The target is a YcaO domain-containing protein from Amycolatopsis.

Target sequence: MYMTTVALAATEGAPQRRLDSNLVVDLLWALAAPELGIQHLRVVTGPGRIRLVVFSVAADARSGALAGKSLCENAIRSAPQLRGWYVEPGAADRPVARSD

Starting nanobody, numbered sequentially along its chain: QVQLQESGGGLVQAGGSLRLSCAASGTFFRIFTPGWYRQAPGKERELVASITSGGRTNYADSVKGRFTISRDNAKNTVYLQMNSLKPEDTAVYYCAVSVWDDARGPDEWLYWGQGTQVTVSS

Modelled complex:
Amino acid sequence: MYMTTVALAATEGAPQRRLDSNLVVDLLWALAAPELGIQHLRVVTGPGRIRLVVFSVAADARSGALAGKSLCENAIRSAPQLRGWYVEPGAADRPVARSD
Amino acid sequence: QVQLQESGGGLVQAGGSLRLSCAASGTFFRIFTPGWYRQAPGKERELVASITSGGRTNYADSVKGRFTISRDNAKNTVYLQMNSLKPEDTAVYYCAVSVWDDARGPDEWLYWGQGTQVTVSS
């Protein structure tokens, strides 16, 4: 099992609002396909910022990071509540610990 | 899940010292930014100190020069050495971790300990 992080930010032209972390958790679980292998999500939010920790069963850390990133990109495309948000490059690619 | 457990709190006279410890479960500790918050009765939590995964430290102005944060990644532990304690330092001290090096408030910290009481008497 791998722990990976994903960071979302509000675009510079959008309001820098704080979303409710429970809302974000619910949106992400509604969109989490079983094939992503996601076992647990932890979400924290601030003004114009969303950070999440993704725990996944994956072949390697890169596959785990892609699962979290793909989920967030799908949520941004699909959920009106995430209009004006994007996945921050580089922050989602941070080295991660194996949770065995 | 990451679990955090504080220890080392207690009663101490003004001018004294205490060392707080915070033990983290699991292997994730080395990639987090741990820190210490405190909350006095009737006040909001305030960040006391933090130390990034790369070792950069940050301190509240009220504790600079008196408190030192350090981390031991081999033991998954963060420490707060508190010297020259004042009655104003009386609070519950919380260990917490963030994935941000620049977390802006308590809501941006992922996991929290239960807290340990520090009481500084005159």
């Amino acid at each position: 099992m791998y722990m990976t992080t994903v960071a979302l930010a509000a675009t510079e032209g959008a309001p820098q609002r704080r979303l409710d972390s429970n809302l974000v958790v619910d949106l992400l679980w509604a969109l989490a396909a079983p094939e992503l292998g996601i076992q647990h999500l932890r979400v924290v939010t601030g003004p114009g910022r969303i950070r999440l920790v993704v725990f996944s069963v994956a072949a390697d850390a890169r596959s785990g990071a892609l699962a979290g990133k793909s989920l967030c990109e799908n949520a941004i495309r699909s959920a009106p509540q995430l209009r004006g948000w994007y996945v921050e490059p580089g922050a989602a690619d941070r080295p991660v610990a194996r949770s065995d | 899940q990451v679990q955090l457990q504080e220890s080392g709190g207690g009663l101490v006279q003004a001018g004294g010292s205490l060392r707080l410890s915070c033990a983290a479960s699991g292997t994730f500790f080395r990639i987090f930014t741990p820190g210490w918050y405190r909350q006095a009765p009737g006040k909001e939590r305030e960040l006391v100190a933090s130390i990034t995964s790369g070792g950069r430290t940050n301190y509240a102005d009220s504790v600079k020069g008196r408190f030192t944060i350090s981390r031991d990644n081999a033991k998954n532990t963060v420490y707060l050495q508190m010297n020259s304690l004042k009655p104003e330092d009386t609070a519950v001290y919380y260990c917490a971790v963030s994935v941000w090096d620049d977390a802006r408030g308590p809501d941006e910290w992922l996991y929290w300990g239960q807290g340990t009481q520090v009481t500084v008497s005159s």

All structures and changes in binding described here are computed predictions, not laboratory measurements.

## Round 1: D107T/E108Q

In terms of predicted binding, D107T/E108Q is a step backward from the starting design. In the binder's CDR3 loop, D107 forms a salt bridge with target R18, and E108 forms one with target R49. Threonine and glutamine are polar but uncharged, and the variant cannot be placed reliably on the target. The lost charge pairing is a plausible cause.

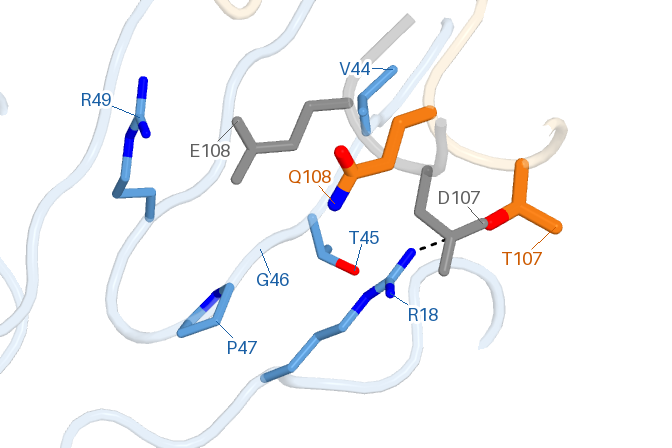
Binder mutations D107T/E108Q near target R18 and R49, with old side chains in gray, new ones in orange and target residues in blue. Throughout, dashed lines are the polar contacts of just the one model drawn; a bond that most other predictions lack is treated as absent in the text.

## Round 2: D102I/E108W

In the D102I/E108W variant, predicted recognition of the target is poorer than in the starting design. Binder D102 and E108, both in CDR3, pair with target R49. Hydrophobic replacements take away both acidic partners of that arginine, which may be why no dependable binding mode emerges.

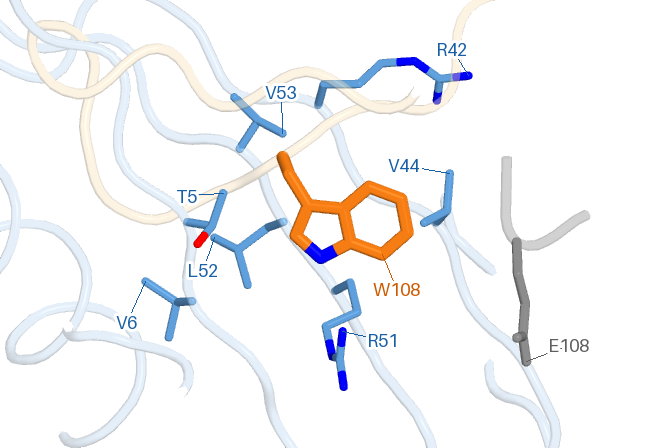
Binder E108W, with the variant laid onto the earlier design's pose, shown with target R42, V44, R51 and V53.

## Round 3: I31L/R104K/Y111H

Introduced into the starting design, I31L/R104K/Y111H produces a loss in modelled binding. Binder I31, in CDR1, rests against target M3, while in CDR3, R104 lies against the like-charged target R49 and Y111 against target R42. The mutations reshape an aliphatic side chain, keep a positive charge and shrink an aromatic ring. Mild as they seem, they leave the complex uncertain, and none can be singled out.

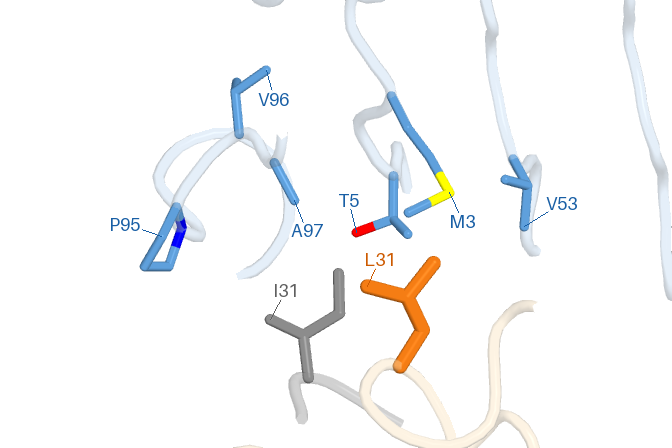
Binder I31L with target M3, T5, V53 and A97.

## Round 4: E108D/Y111E

Judged against the starting design, E108D/Y111E confers diminished binding in the prediction. Aspartate keeps the charge at binder position 108 but has less reach toward target R49. Glutamate at 111 offers target R42 an opposite charge at the cost of an aromatic face. The variant has no well-defined pose, which suggests that negative charge alone is not enough near these arginines.

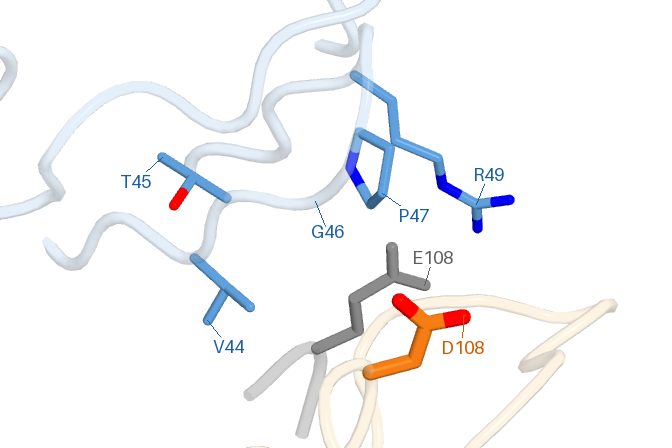
Binder E108D with target V44, G46 and R49.

## Round 5: F28V/D102L

Were the starting design to take on F28V/D102L, the expected result would be weaker binding. Binder F28, in CDR1, sits among target M3, F55, A97 and S99, a patch that the smaller valine would struggle to cover. Leucine at binder position 102 cannot keep the salt bridge to target R49. Either loss could matter, as the variant's placement is too uncertain to interpret.

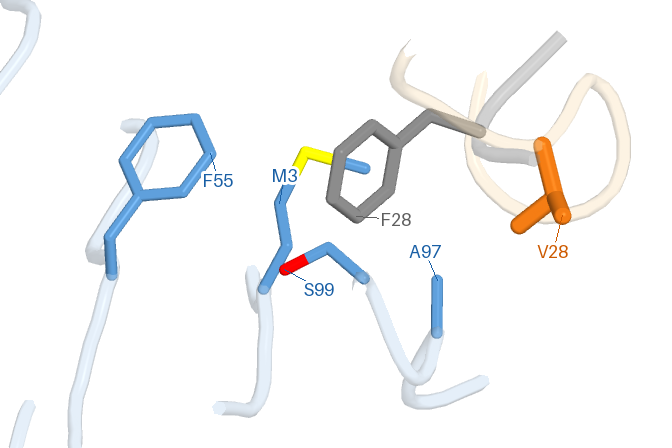
Binder F28V with target M3, F55, A97 and S99.

## Round 6: W100Q/R104K/L110W

Per the model, W100Q/R104K/L110W lowers affinity relative to the starting design. In CDR3, binder W100 lies across target V44, R49, I50 and R51. Binder L110 fits against target V44 and V53 and makes a backbone hydrogen bond to R42. Glutamine gives up a broad ring, lysine leaves a positive charge near target R49, and tryptophan may crowd the two valines. No reliable pose is available to separate these effects.

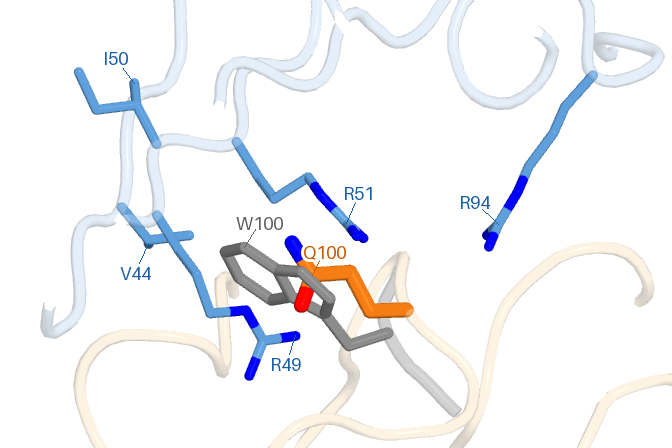
Binder W100Q, with the variant laid onto the earlier design's pose, shown with target V44, R49, R51 and R94.

## Round 7: F28L/L110W

For predicted binding, F28L/L110W is a step down from the starting design. Both binder positions stay hydrophobic, but 28 loses its ring beside target M3 and F55, and 110 gains a bulky one beside target V44 and V53. The model finds no convincing arrangement, so size and shape may matter here as well as hydrophobicity.

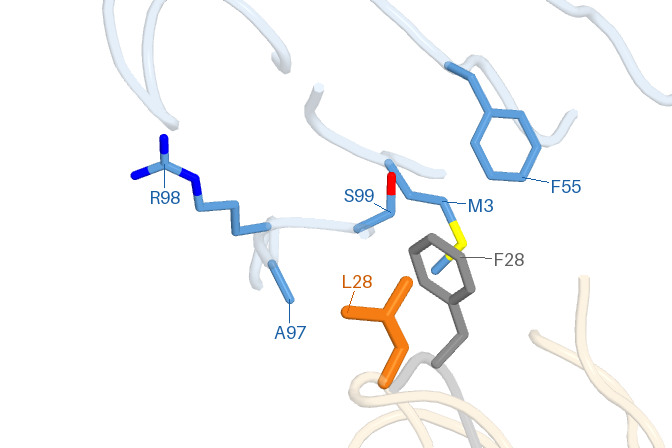
Binder F28L with target M3, F55, A97 and S99.

## Round 8: T27E/F28N/E108Y

In the T27E/F28N/E108Y variant, computed recognition is poorer, and the starting design remains the best design so far. Binder T27, in CDR1, hydrogen bonds to the backbone of target R98, and glutamate changes both its length and its charge. Asparagine at 28 puts a small polar group at a largely nonpolar patch, and tyrosine at 108 cannot form a salt bridge with target R49. The new contacts cannot be assigned with confidence.

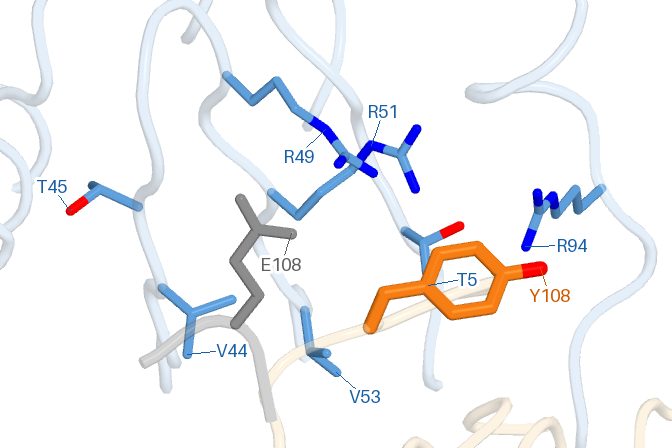
Binder E108Y, with the variant laid onto the earlier design's pose, shown with target V44, R49, R51 and V53.

## Round 9: W100D/Y111W

Introduced into the starting design, W100D/Y111W produces a large gain in predicted binding. Binder position 100 trades tryptophan packing for salt bridges with target R49, R51 and R94, although the aspartate also lies near the like-charged target E88. Binder W111 keeps the tyrosine's contact with target R42 and extends to V53 and F55.

In CDR1, binder I31 gains target P95 and A97, and binder F32 gains target V53, while binder F28 loses target F55. An acid in an arginine cluster and a larger ring on a hydrophobic surface are both plausible contributors. The two mutations are carried forward together as the best design so far.

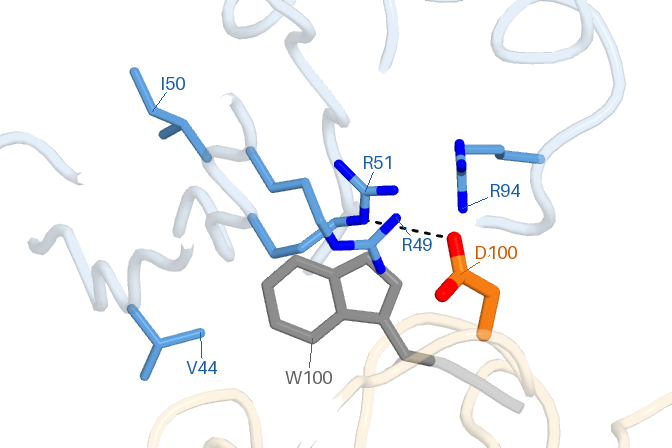
Binder W100D with target R49, R51 and R94.

## Round 10: R30S/G105D

Judged against the best design so far, R30S/G105D confers greatly diminished binding in the model. Binder R30, in CDR1, hydrogen bonds to the backbone of target V96, whereas serine makes no lasting contact. In CDR3, G105 has no stable partner, and the aspartate only grazes target R18. Binder T27, I31 and F32 also lose contacts with target R98, A97 and V53, respectively. A loosened CDR1 may explain the decline, despite some new packing elsewhere.

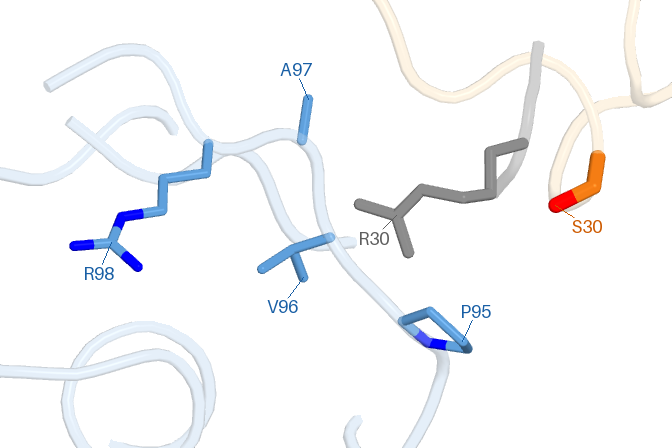
Binder R30S with target P95, V96, A97 and R98.

## Round 11: T33V/G105D

Were the best design so far to take on T33V/G105D, the predicted result would be a large loss of binding. Binder position 33, in CDR1, makes no persistent target contact as either residue, while D105 gains a salt bridge with target R18. Packing shifts elsewhere: binder I31 loses target A97, binder F32 loses target V53, and binder V99 exchanges target R51 for V53. These contacts do not readily explain so large a drop.

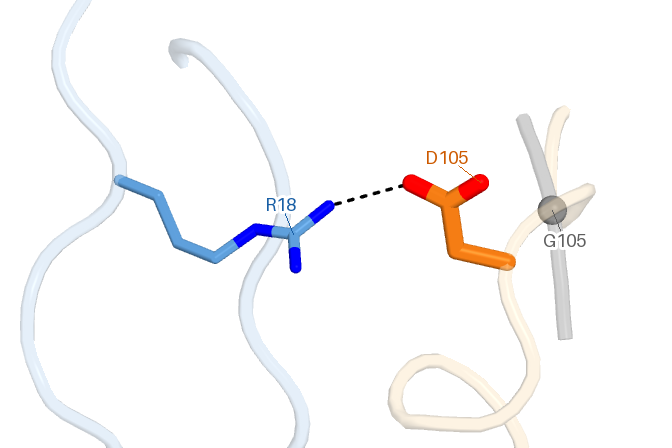
Binder G105D with target R18.

## Round 12: E108W/L110W/W111M

According to the model, E108W/L110W/W111M sharply lowers affinity compared with the best design so far. The binder gives up the E108 charge that pairs with target R49, the compact L110 against target V44 and V53, and the W111 ring that spans target R42, V53 and F55. No trustworthy complex results, suggesting that this stretch of CDR3 tolerates such extensive reshaping poorly.

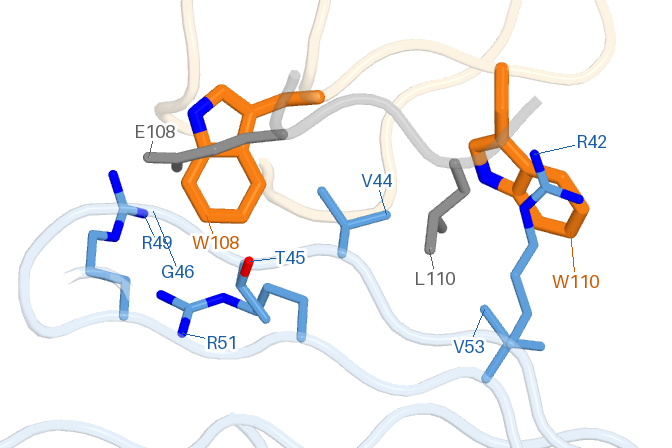
Binder E108W/L110W with target R42, V44, R49 and V53.

## Round 13: F32W/D102Q

In terms of computed binding, F32W/D102Q is a long step backward from the best design so far. Binder F32 nestles against target M3, T5 and V53, where tryptophan may be too large. Binder D102 makes a backbone hydrogen bond to target R49 and salt bridges with R49 and R51, and neutral glutamine cannot form those bridges. The variant's position is unresolved, so either mutation could be responsible.

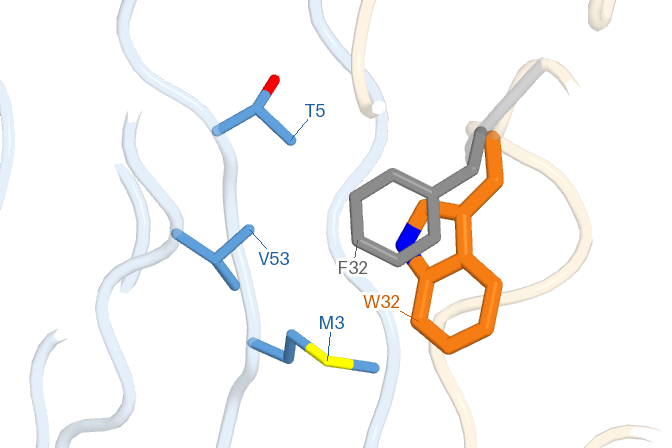
Binder F32W, with the variant laid onto the earlier design's pose, shown with target M3, T5 and V53.

## Round 14: E108L/W111D

In the E108L/W111D variant, predicted recognition is poorer than in the best design so far. Binder L108 lies against target V44, T45, R49 and R51 but lacks the glutamate's salt bridge. Binder D111 gains a salt bridge with target R42 but gives up the tryptophan's cover of V53 and F55. The backbone hydrogen bond from binder D102 to target R49 also disappears. The new contacts apparently do not make up for the old ones.

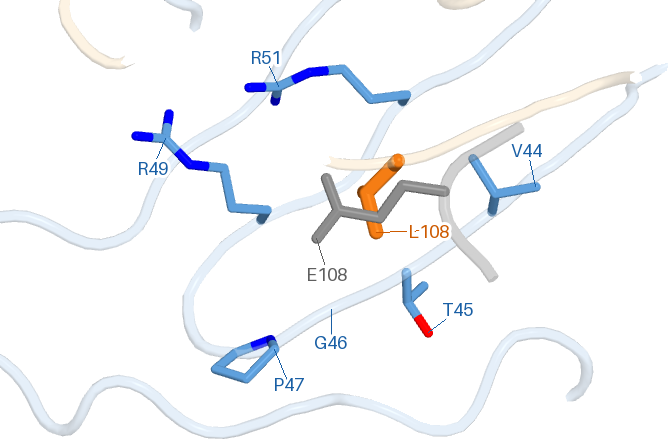
Binder E108L with target V44, T45, R49 and R51.

## Round 15: T27I/V99L/G105D

Introduced into the best design so far, T27I/V99L/G105D produces a gain in modelled binding. Binder position 27 exchanges its hydrogen bond to the backbone of target R98 for hydrophobic contact with M3. In CDR3, L99 meets target T5 and R51, as valine does, and D105 adds a salt bridge with target R18. Binder D100 gains packing against target R51 but loses its bridge to R94, binder L110 gains packing against target R42, and binder I31 leaves target M3 and A97.

The R18 bridge also forms in round 11, so it is not sufficient for a gain, and the accompanying mutations probably matter. All three mutations are carried forward.

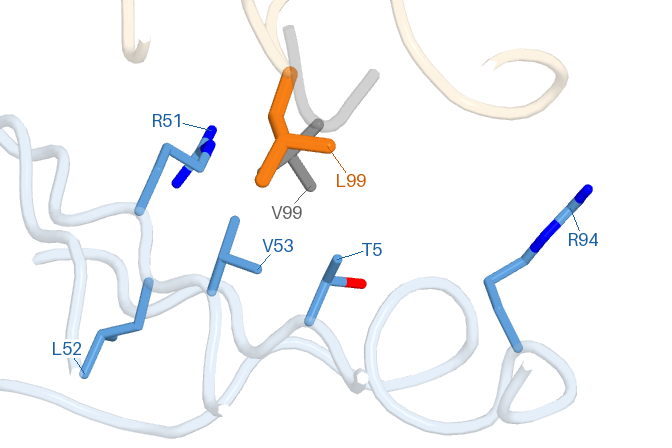
Binder V99L with target T5, R51 and V53.

## Round 16: A103S/D107Q

Judged against the best design so far, A103S/D107Q is predicted to confer improved binding. Binder position 103, in CDR3, has no consistent target contact before or after. Binder D107 by now only brushes target R18, V44 and T45, whereas Q107 settles against R18. With binder D105 already paired to that arginine, a longer, neutral neighbor may suit it better than a second acid, though an indirect effect of the serine is also possible. Binder D102 loses its salt bridge with target R49. Both mutations are kept.

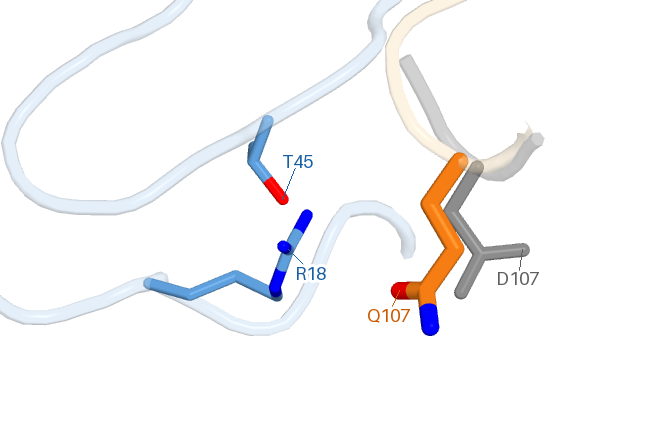
Binder D107Q with target R18 and T45.

## Final design

The best design overall carries T27I/V99L/W100D/A103S/G105D/D107Q/Y111W. It has a confidently modelled interface and is predicted to bind far better than the starting nanobody.

Final sequence: QVQLQESGGGLVQAGGSLRLSCAASGIFFRIFTPGWYRQAPGKERELVASITSGGRTNYADSVKGRFTISRDNAKNTVYLQMNSLKPEDTAVYYCAVSLDDDSRDPQEWLWWGQGTQVTVSS

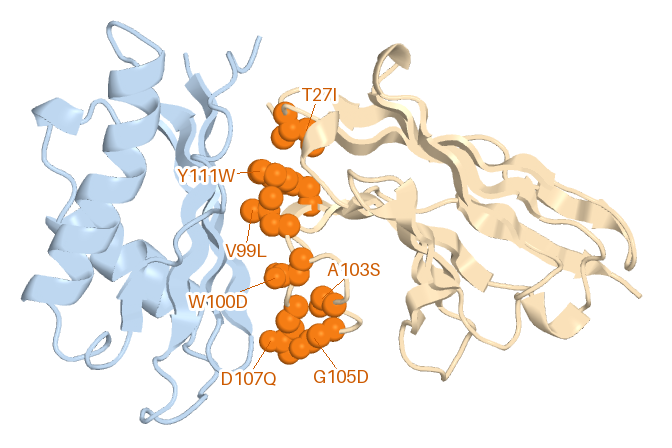
The whole final complex, with the target in pale blue, the binder in pale orange and side chains that differ from the start as orange spheres.

The predictions favor a binder that pairs acids with the target's arginines and covers the hydrophobic strand surface beside them. In CDR3, D100, D105 and E108 meet target R51, R18 and R49, respectively, with neutral Q107 also against R18. Packing comes from leucine at 99 on target T5 and R51, leucine at 110 on target R42, V44 and V53, and a large aromatic at 111 on target R42, V53 and F55. In CDR1, hydrophobic I27 and F32 cover target M3.

The predictions disfavor replacing binder E108, neutralizing D102, shrinking F28 or R30, placing tryptophan at 32 or 110, and putting a smaller or acidic residue at 111. Because every mutation is tested alongside others, these preferences at single positions remain inferences.